# Minibinder variants against an Actinomycetes isochorismatase family protein

A surface that mixes acidic and basic side chains with small nonpolar patches poses a problem of balance: a binder must cover the nonpolar parts without stranding the charges beside them. The target here, an isochorismatase family protein from Actinomycetes, presented such a site, largely on helices, to a 63-residue minibinder. Every structure and every effect on binding described here came from a computational prediction, and none was measured.

Target sequence: MTNALLLIDLQHGMCAPDGLLAASGIPAEVERRGVLDNARTALSAAREAGDTVIFVRLAFEKNFVNRTNRTSRFDDHEAAGRYVRGSQETDLYGGLVPQGDEALLNKGSVSAFPSTTLASLLDRNGVTSLTLAGVATHLAVESTAREAADRGFAVTVLEDACAGPAALHEHSVGQVLPGFAQVTSVAKWIGDR

Starting binder sequence: MKPDPDEFSLEQLRRIVAAYDEAYINPDPPYSPYGGIPMSPVTAEFYERLKRALREAEERAAA

Here is the predicted structure of the unmutated complex.
């Protein structure tokens, strides 16, 4: 089985205490639960194992041409000019950056699939198993996991390398994600490889 | 789901502790542009628990 580790939206705007999502509680949960440390450990292990490593971030082109989501949430981003490429809020955060030829995908959607080349990248690398880390647990992570399962991937979510508002995180990992993914910790995932 | 280090086998603990060592104590410059990024307190506590569990498992295997 060929695995890819996908790091979702681990970027300044979403993870930094002074980022755009500071009021949401997400950066506080990232810090409280050691999410970046856990993601860093998973990344190191994935590289050692020769997994495909893919970074995905929310990042719009200046003209928003890659925006596929047409909800009011994304209308607000566009109107305010949030998450445009080159801005601080799109910078990858916590030292979690691509090495060598590892891909960095700029998405204009909640799920990592509809606005990026993710599906073709996974196919080209023969990937059949997808391991997810990132923020927010109940949005980008959950949406990507659900879509990946529907596309036929074996899906694993590293819950201690994910964050969202605490109640929403707990609901996602306890009640929703187990229906279409394996939910585990980074340590257990490493120990079982 | 918070793992209990005492539930891991000796071989699992060796792999897990080695991964934490590699990520933080022995950073490879291509892996981290920050080099030697400090662990958060919650991660440091878990890492110490893992190392303790490994030491105890190795002692049992040696006895």
């Amino acid at each position: 089985m060929t695995n890819a580790l996908l790091l979702i939206d681990l970027q300044h705007g979403m993870c930094a205490p002074d980022g755009l999502l500071a009021a949401s509680g997400i950066p506080a949960e990232v810090e409280r639960r050691g999410v970046l440390d856990n993601a860093r450990t998973a990344l190191s292990a994935a590289r050692e194992a020769g997994d495909t490593v893919i970074f995905v971030r929310l990042a719009f082109e200046k003209n928003f041409v890659n925006r596929t989501n047409r909800t009011s949430r994304f209308d607000d981003h566009e109107a305010a000019g949030r998450y445009v490429r080159g801005s601080q809020e799109t910078d990858l955060y916590g030292g979690l950056v691509p090495q060598g030829d590892e891909a960095l995908l700029n998405k204009g959607s909640v799920s990592a699939f509809p606005s990026t080349t993710l599906a073709s990248l996974l196919d080209r690398n023969g990937v059949t198993s997808l391991t997810l880390a990132g923020v927010a647990t109940h949005l980008a992570v959950e949406s990507t996991a659900r879509e990946a399962a529907d596309r036929g991937f074996a899906v694993t979510v590293l819950e201690d390398a994910c964050a969202g508002p605490a109640a929403l995180h707990e609901h996602s990992v306890g009640q929703v994600l187990p229906g279409f993914a394996q939910v585990t910790s980074v340590a257990k995932w490493i120990g079982d490889r | 789901m918070k793992p209990d280090p005492d539930e891991f086998s000796l071989e699992q603990l060796r792999r897990i502790v080695a991964a934490y060592d590699e990520a933080y104590i022995n950073p490879d410059p291509p892996y981290s542009p920050y080099g030697g990024i400090p662990m958060s307190p919650v991660t440091a506590e878990f890492y110490e628990r893992l190392k303790r569990a490994l030491r105890e498992a190795e002692e049992r295997a040696a006895a």

Each trial was made on the running best, initially the starting design, and compared with it.

1. Y24W/T43K was predicted to be deleterious. Binder Tyr24, in the first helix, had hydrogen-bonded to target Arg40 and the Asp37 backbone, while binder Thr43, in the second helix, had hydrogen-bonded to Asp37. The variant could not be placed reliably on the target. Larger side chains may have crowded this area, but neither change was tested alone.

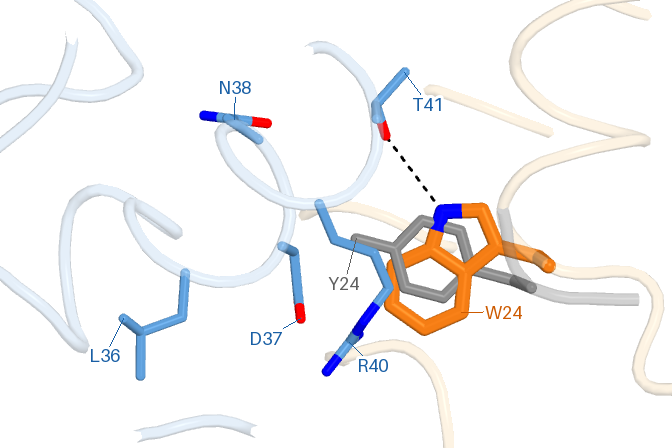
Y24W beside target Asp37, Arg40 and Thr41, with the old side chain gray, the new one orange and target residues blue. Dashes in these pictures mark polar contacts in a single prediction; the description keeps to bonds found in a majority of the models.

2. F8K was expected to give a much weaker binder. Phe8, in the binder's opening loop, had rested against target Ala187 and Lys188, and with lysine there no dependable binding arrangement emerged. The change probably removed useful nonpolar packing while bringing a positive charge toward Lys188.

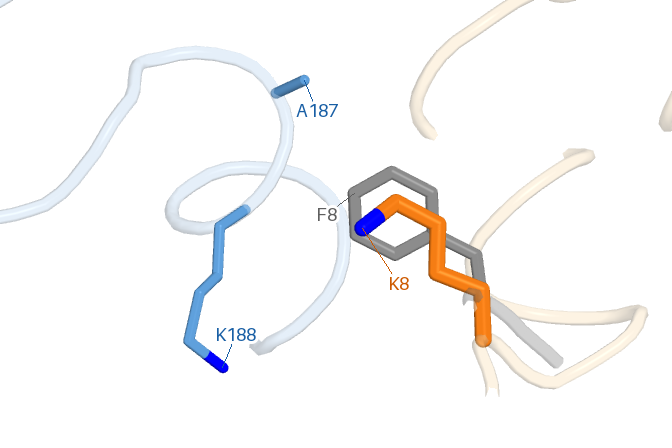
F8K near target Ala187 and Lys188, with the variant superimposed on the earlier design's pose.

3. S40K was predicted to be beneficial and became the running best. Binder Ser40, in a loop, had hydrogen-bonded to target Asp37 through both backbone and side chain. Lysine kept the backbone bond, lay against target Asp37 and Glu31, and formed a salt bridge with Glu31. Reaching that carboxylate apparently outweighed losing the serine hydroxyl.

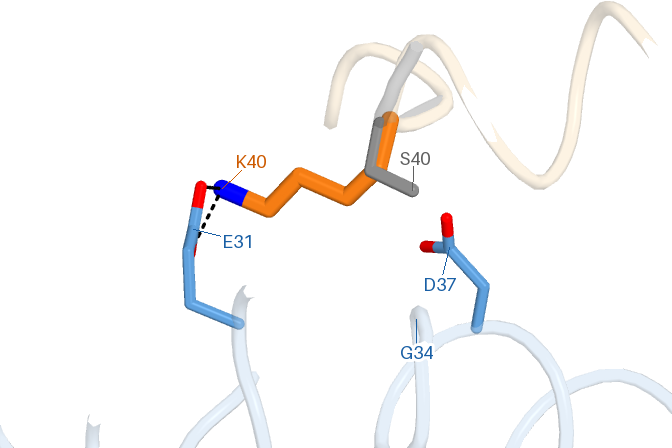
S40K with target Glu31, Gly34 and Asp37.

4. F8R was predicted to be strongly deleterious. As with lysine, replacing the binder ring that covered target Ala187 and Lys188 left the complex poorly defined. Both basic residues have long carbon chains, yet neither seemed able to stand in for an uncharged aromatic surface next to a target lysine.

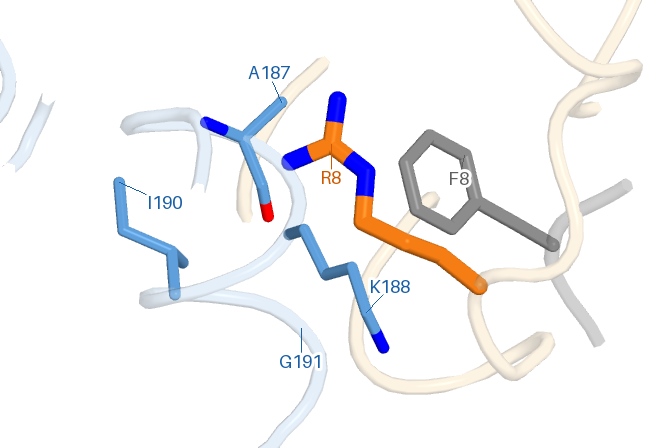
F8R overlaid on the earlier design's pose, near target Ala187, Lys188, Ile190 and Gly191.

5. With V42R, the design was expected to be a weaker binder. Val42, in the binder's second helix, had only grazed target Arg32, Arg33 and Gly34. Arginine added a hydrogen bond to the Arg32 backbone but also brought its positive charge close to that residue's own. The repulsion plausibly cost more than the bond returned.

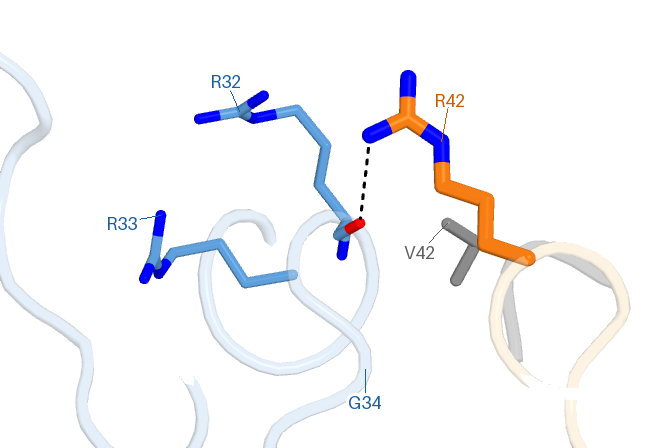
V42R beside target Arg32, Arg33 and Gly34.

6. A19I was predicted to be neutral and was not kept. Ala19, in the binder's first helix, had touched target Ile190. Isoleucine preserved that contact and extended to target Thr41, Ala45 and Glu48. The wider packing brought no evident advantage, for reasons the contacts did not reveal.

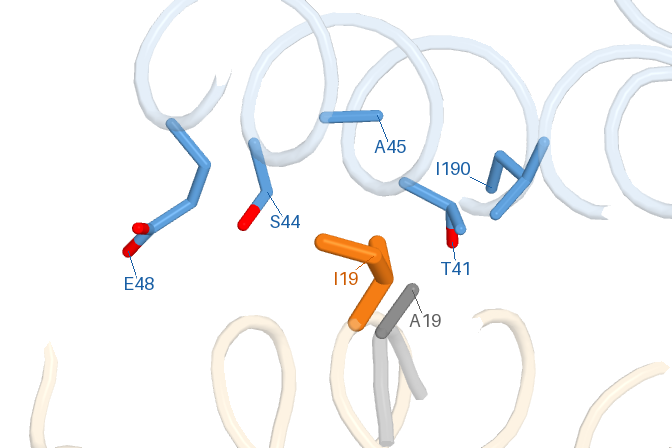
A19I among target Thr41, Ser44, Ala45, Glu48 and Ile190.

7. K2Y/Y24F was expected to make a much stronger binder, and both changes joined S40K in the running best. In the binder's opening loop, Lys2 had hydrogen-bonded to target Asn38. Tyrosine did so too, while also packing against Asn38 and bonding to the target Arg33 backbone. Binder Phe24 gave up the former tyrosine's bond to the target Asp37 backbone but stayed against Asp37 and Arg40, and binder Ala23 gained contact with Arg40. Better packing at position 2 or no longer having to bury a hydroxyl at position 24 could have helped; the trial did not separate them.

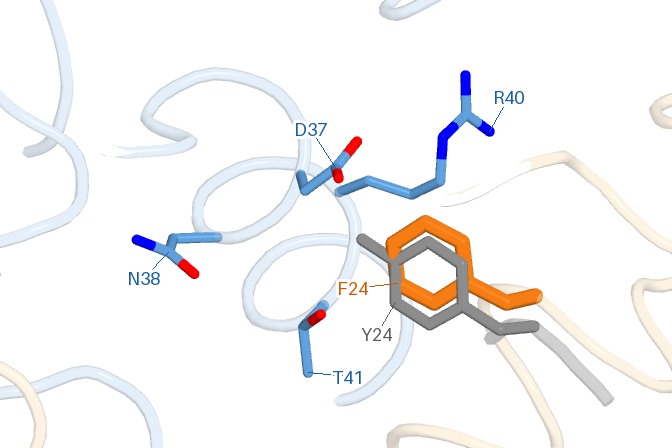
Y24F with target Asp37, Asn38, Arg40 and Thr41.

8. The pair R15L/I16F was predicted to be highly deleterious. In the binder's first helix, Arg15 had hydrogen-bonded to the backbone of target Gly191 and Arg193, and Ile16 had nestled against target Ala187, Ile190 and Gly191. No trustworthy complex was obtained for the variant. A leucine side chain cannot donate hydrogen bonds, and phenylalanine may have been too bulky, so either change could have been responsible.

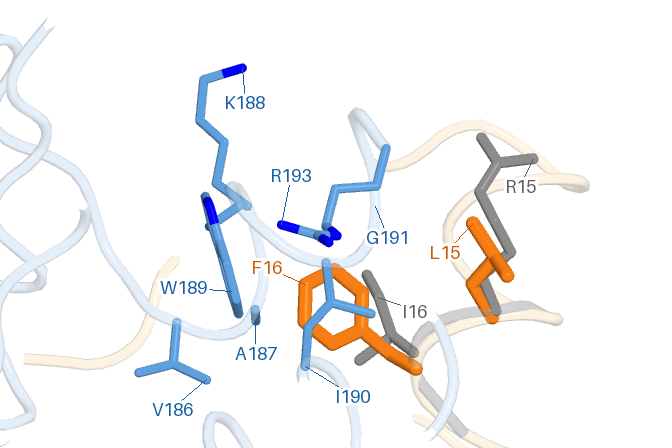
R15L/I16F superimposed on the earlier design's pose, near target Ala187, Ile190, Gly191 and Arg193.

9. For Y20F the predicted effect was neutral, and the running best kept its tyrosine. Either ring, projecting from the binder's first helix, lay against target Thr41, suggesting that the hydroxyl mattered little. Elsewhere, binder Tyr31 gained a hydrogen bond to the target Val97 backbone, while binder Tyr2 lost its bond to the target Arg33 backbone.

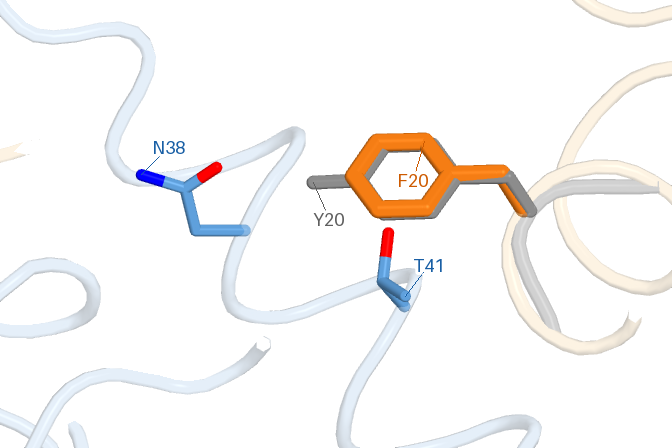
Y20F next to target Asn38 and Thr41.

10. Y2R/F24Y was expected to yield a far weaker binder. Binder Arg2 retained the hydrogen bonds to target Asn38 and the Arg33 backbone, but not the ring's packing against Asn38. Binder Tyr24 regained its bond to the target Asp37 backbone and ceased to pack against that residue. Binder Ala23 left target Arg40, while binder Glu22 met target Glu48. Packing seemed to count for more than hydrogen bonding here, although the share of each change remained unknown.

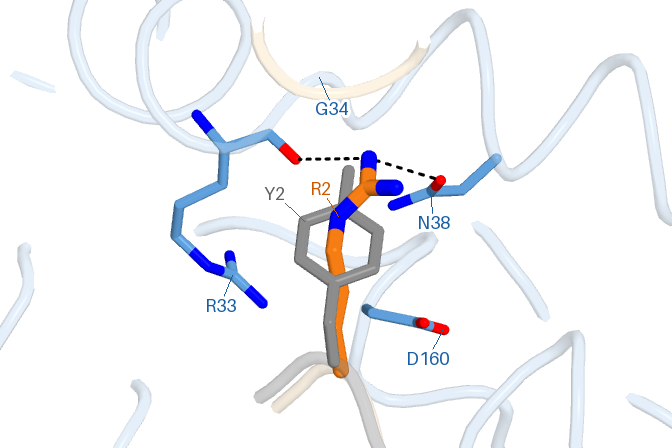
Y2R with target Arg33, Gly34, Asn38 and Asp160.

11. A19L was predicted to be strongly deleterious. Where binder Ala19 had met only target Ile190, leucine also reached Ser44, Ala45 and Glu48, and binder Gln12 gained a hydrogen bond to the target Gly191 backbone. These contacts did not explain the result. Since the equally large isoleucine had been tolerated, leucine's different branching was a likelier problem than its size.

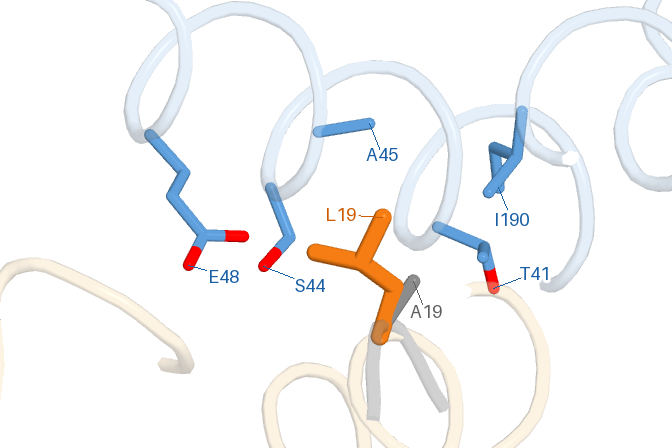
A19L among target Thr41, Ser44, Ala45, Glu48 and Ile190.

12. P29S, predicted to be beneficial, was carried into the running best. Neither residue at this binder loop position made lasting contact with the target, but its neighbours gained some. The backbones of binder Pro30 and Tyr31 hydrogen-bonded to target Gln99 and Arg47, respectively, and Tyr31 settled against target Ser44. Binder Ala23 and Ile37 lost contact with target Arg40. Lifting proline's backbone constraint may have let the loop fit the surface better.

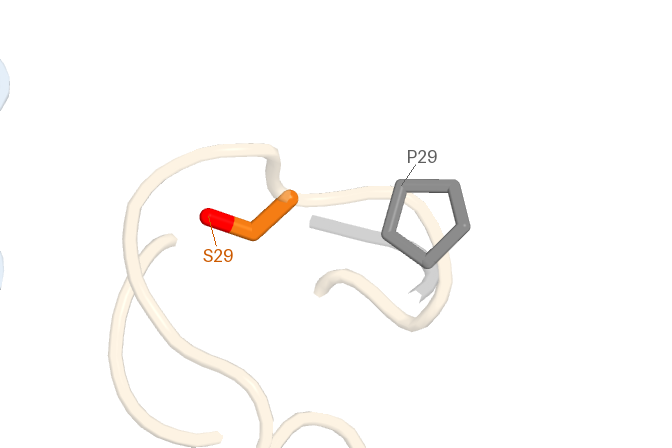
P29S with the old binder overlaid on the new pose and no target residue near enough to be drawn.

13. With T43R, a much weaker binder was expected. Binder Thr43 had both packed against and hydrogen-bonded to target Asp37, whereas the arginine variant found no reliable placement. An opposite charge might seem suited to aspartate, but this spot probably had room only for a short side chain, a reading consistent with trial 1.

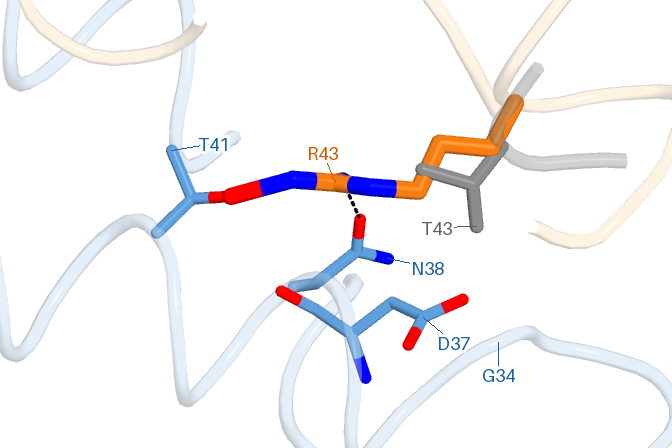
T43R near target Gly34, Asp37, Asn38 and Thr41.

14. R15M/Y20F was predicted to be severely deleterious. Binder Met15 lay against target Ile190 and Arg193 but lacked arginine's hydrogen bond to the Gly191 backbone. Binder Phe20 still met target Thr41. Because Y20F alone had been neutral, albeit before P29S, the loss of Arg15 was the likelier cause. Its guanidinium group may have suited the exposed carbonyls at the end of the target's last helix.

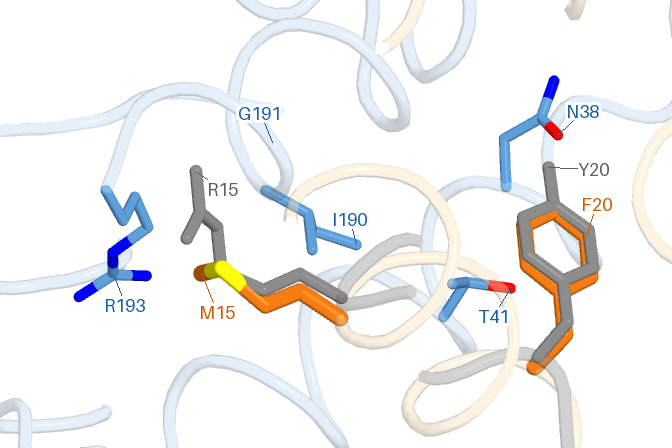
R15M/Y20F with target Asn38, Thr41, Ile190, Gly191 and Arg193.

15. The F24K variant was expected to be a far weaker binder. Binder Phe24 had covered target Asp37 and Arg40, but lysine held no steady contact. The loop contacts gained with P29S also disappeared, although binder Ala23 and Val42 now touched target Thr41 and Arg33, respectively. The ring probably supported the surrounding interface in a way that a flexible cation near Arg40 could not.

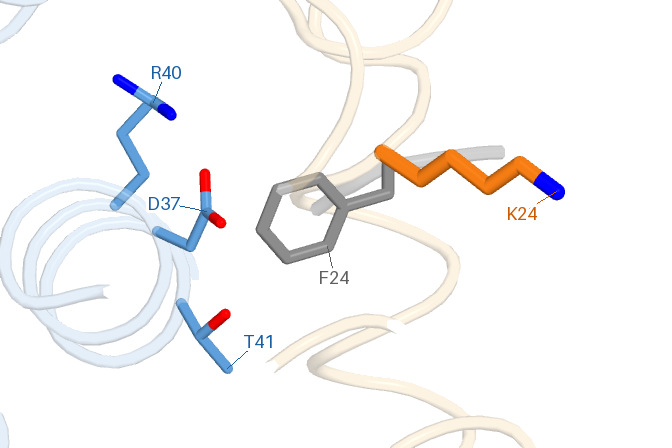
F24K beside target Asp37, Arg40 and Thr41.

16. Y31R was predicted to be deleterious. Binder Tyr31, in the loop between the helices, had lain across target Ser44, Arg47 and Glu48. Arginine kept the backbone hydrogen bond to Arg47 and the packing against Arg47 and Glu48, and added a salt bridge to Glu48, but lost Ser44. The ion pair apparently did not repay the loss of the broad ring.

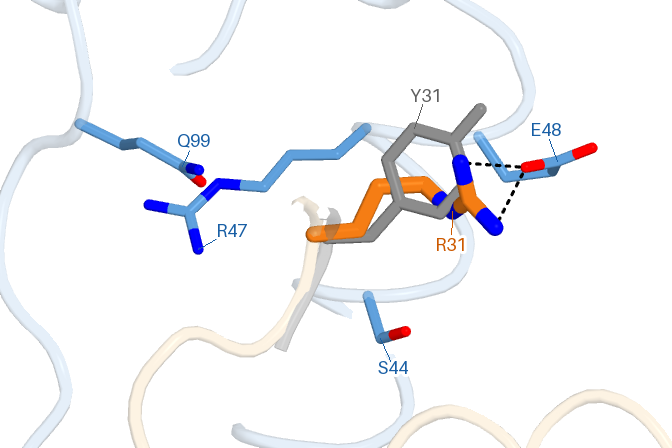
Y31R with target Ser44, Arg47, Glu48 and Gln99.

The overall best design came from trial 12 and carried K2Y/Y24F/P29S/S40K. It was expected to be a much stronger binder than the starting design.

Final binder sequence: MYPDPDEFSLEQLRRIVAAYDEAFINPDSPYSPYGGIPMKPVTAEFYERLKRALREAEERAAA

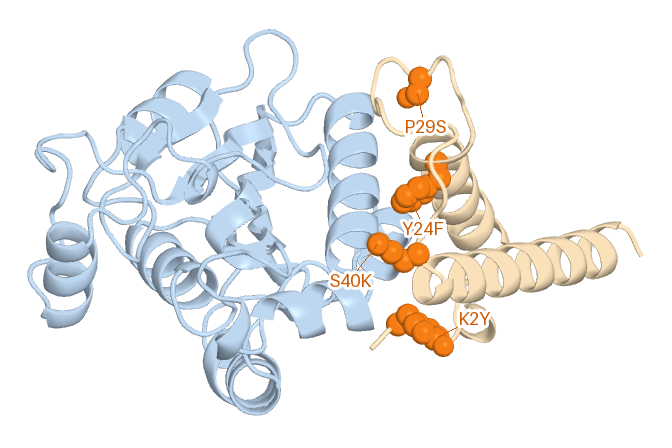
The whole final complex, with the target pale blue, the binder pale orange and the side chains changed by K2Y/Y24F/P29S/S40K as orange spheres.

For this target, the predictions favored aromatic binder side chains, even beside charged residues: Phe8 against target Ala187 and Lys188, Phe24 against Asp37 and Arg40, and Tyr31 across Ser44, Arg47 and Glu48. Binder Tyr2 was favored together with Phe24, and position 20 accepted tyrosine or phenylalanine. Among polar binder residues, they favored Arg15 at the target Gly191 backbone, a compact Thr43 at target Asp37, Lys40 within reach of target Glu31, and serine over proline at position 29. Alanine sufficed at binder position 19, where isoleucine was tolerated and leucine was not. The predictions disfavored replacing the rings at binder positions 8, 24 and 31 with basic residues, and placing arginine at 42 or 43. An added hydrogen bond or salt bridge was not enough when it came with lost ring packing or a nearby like charge.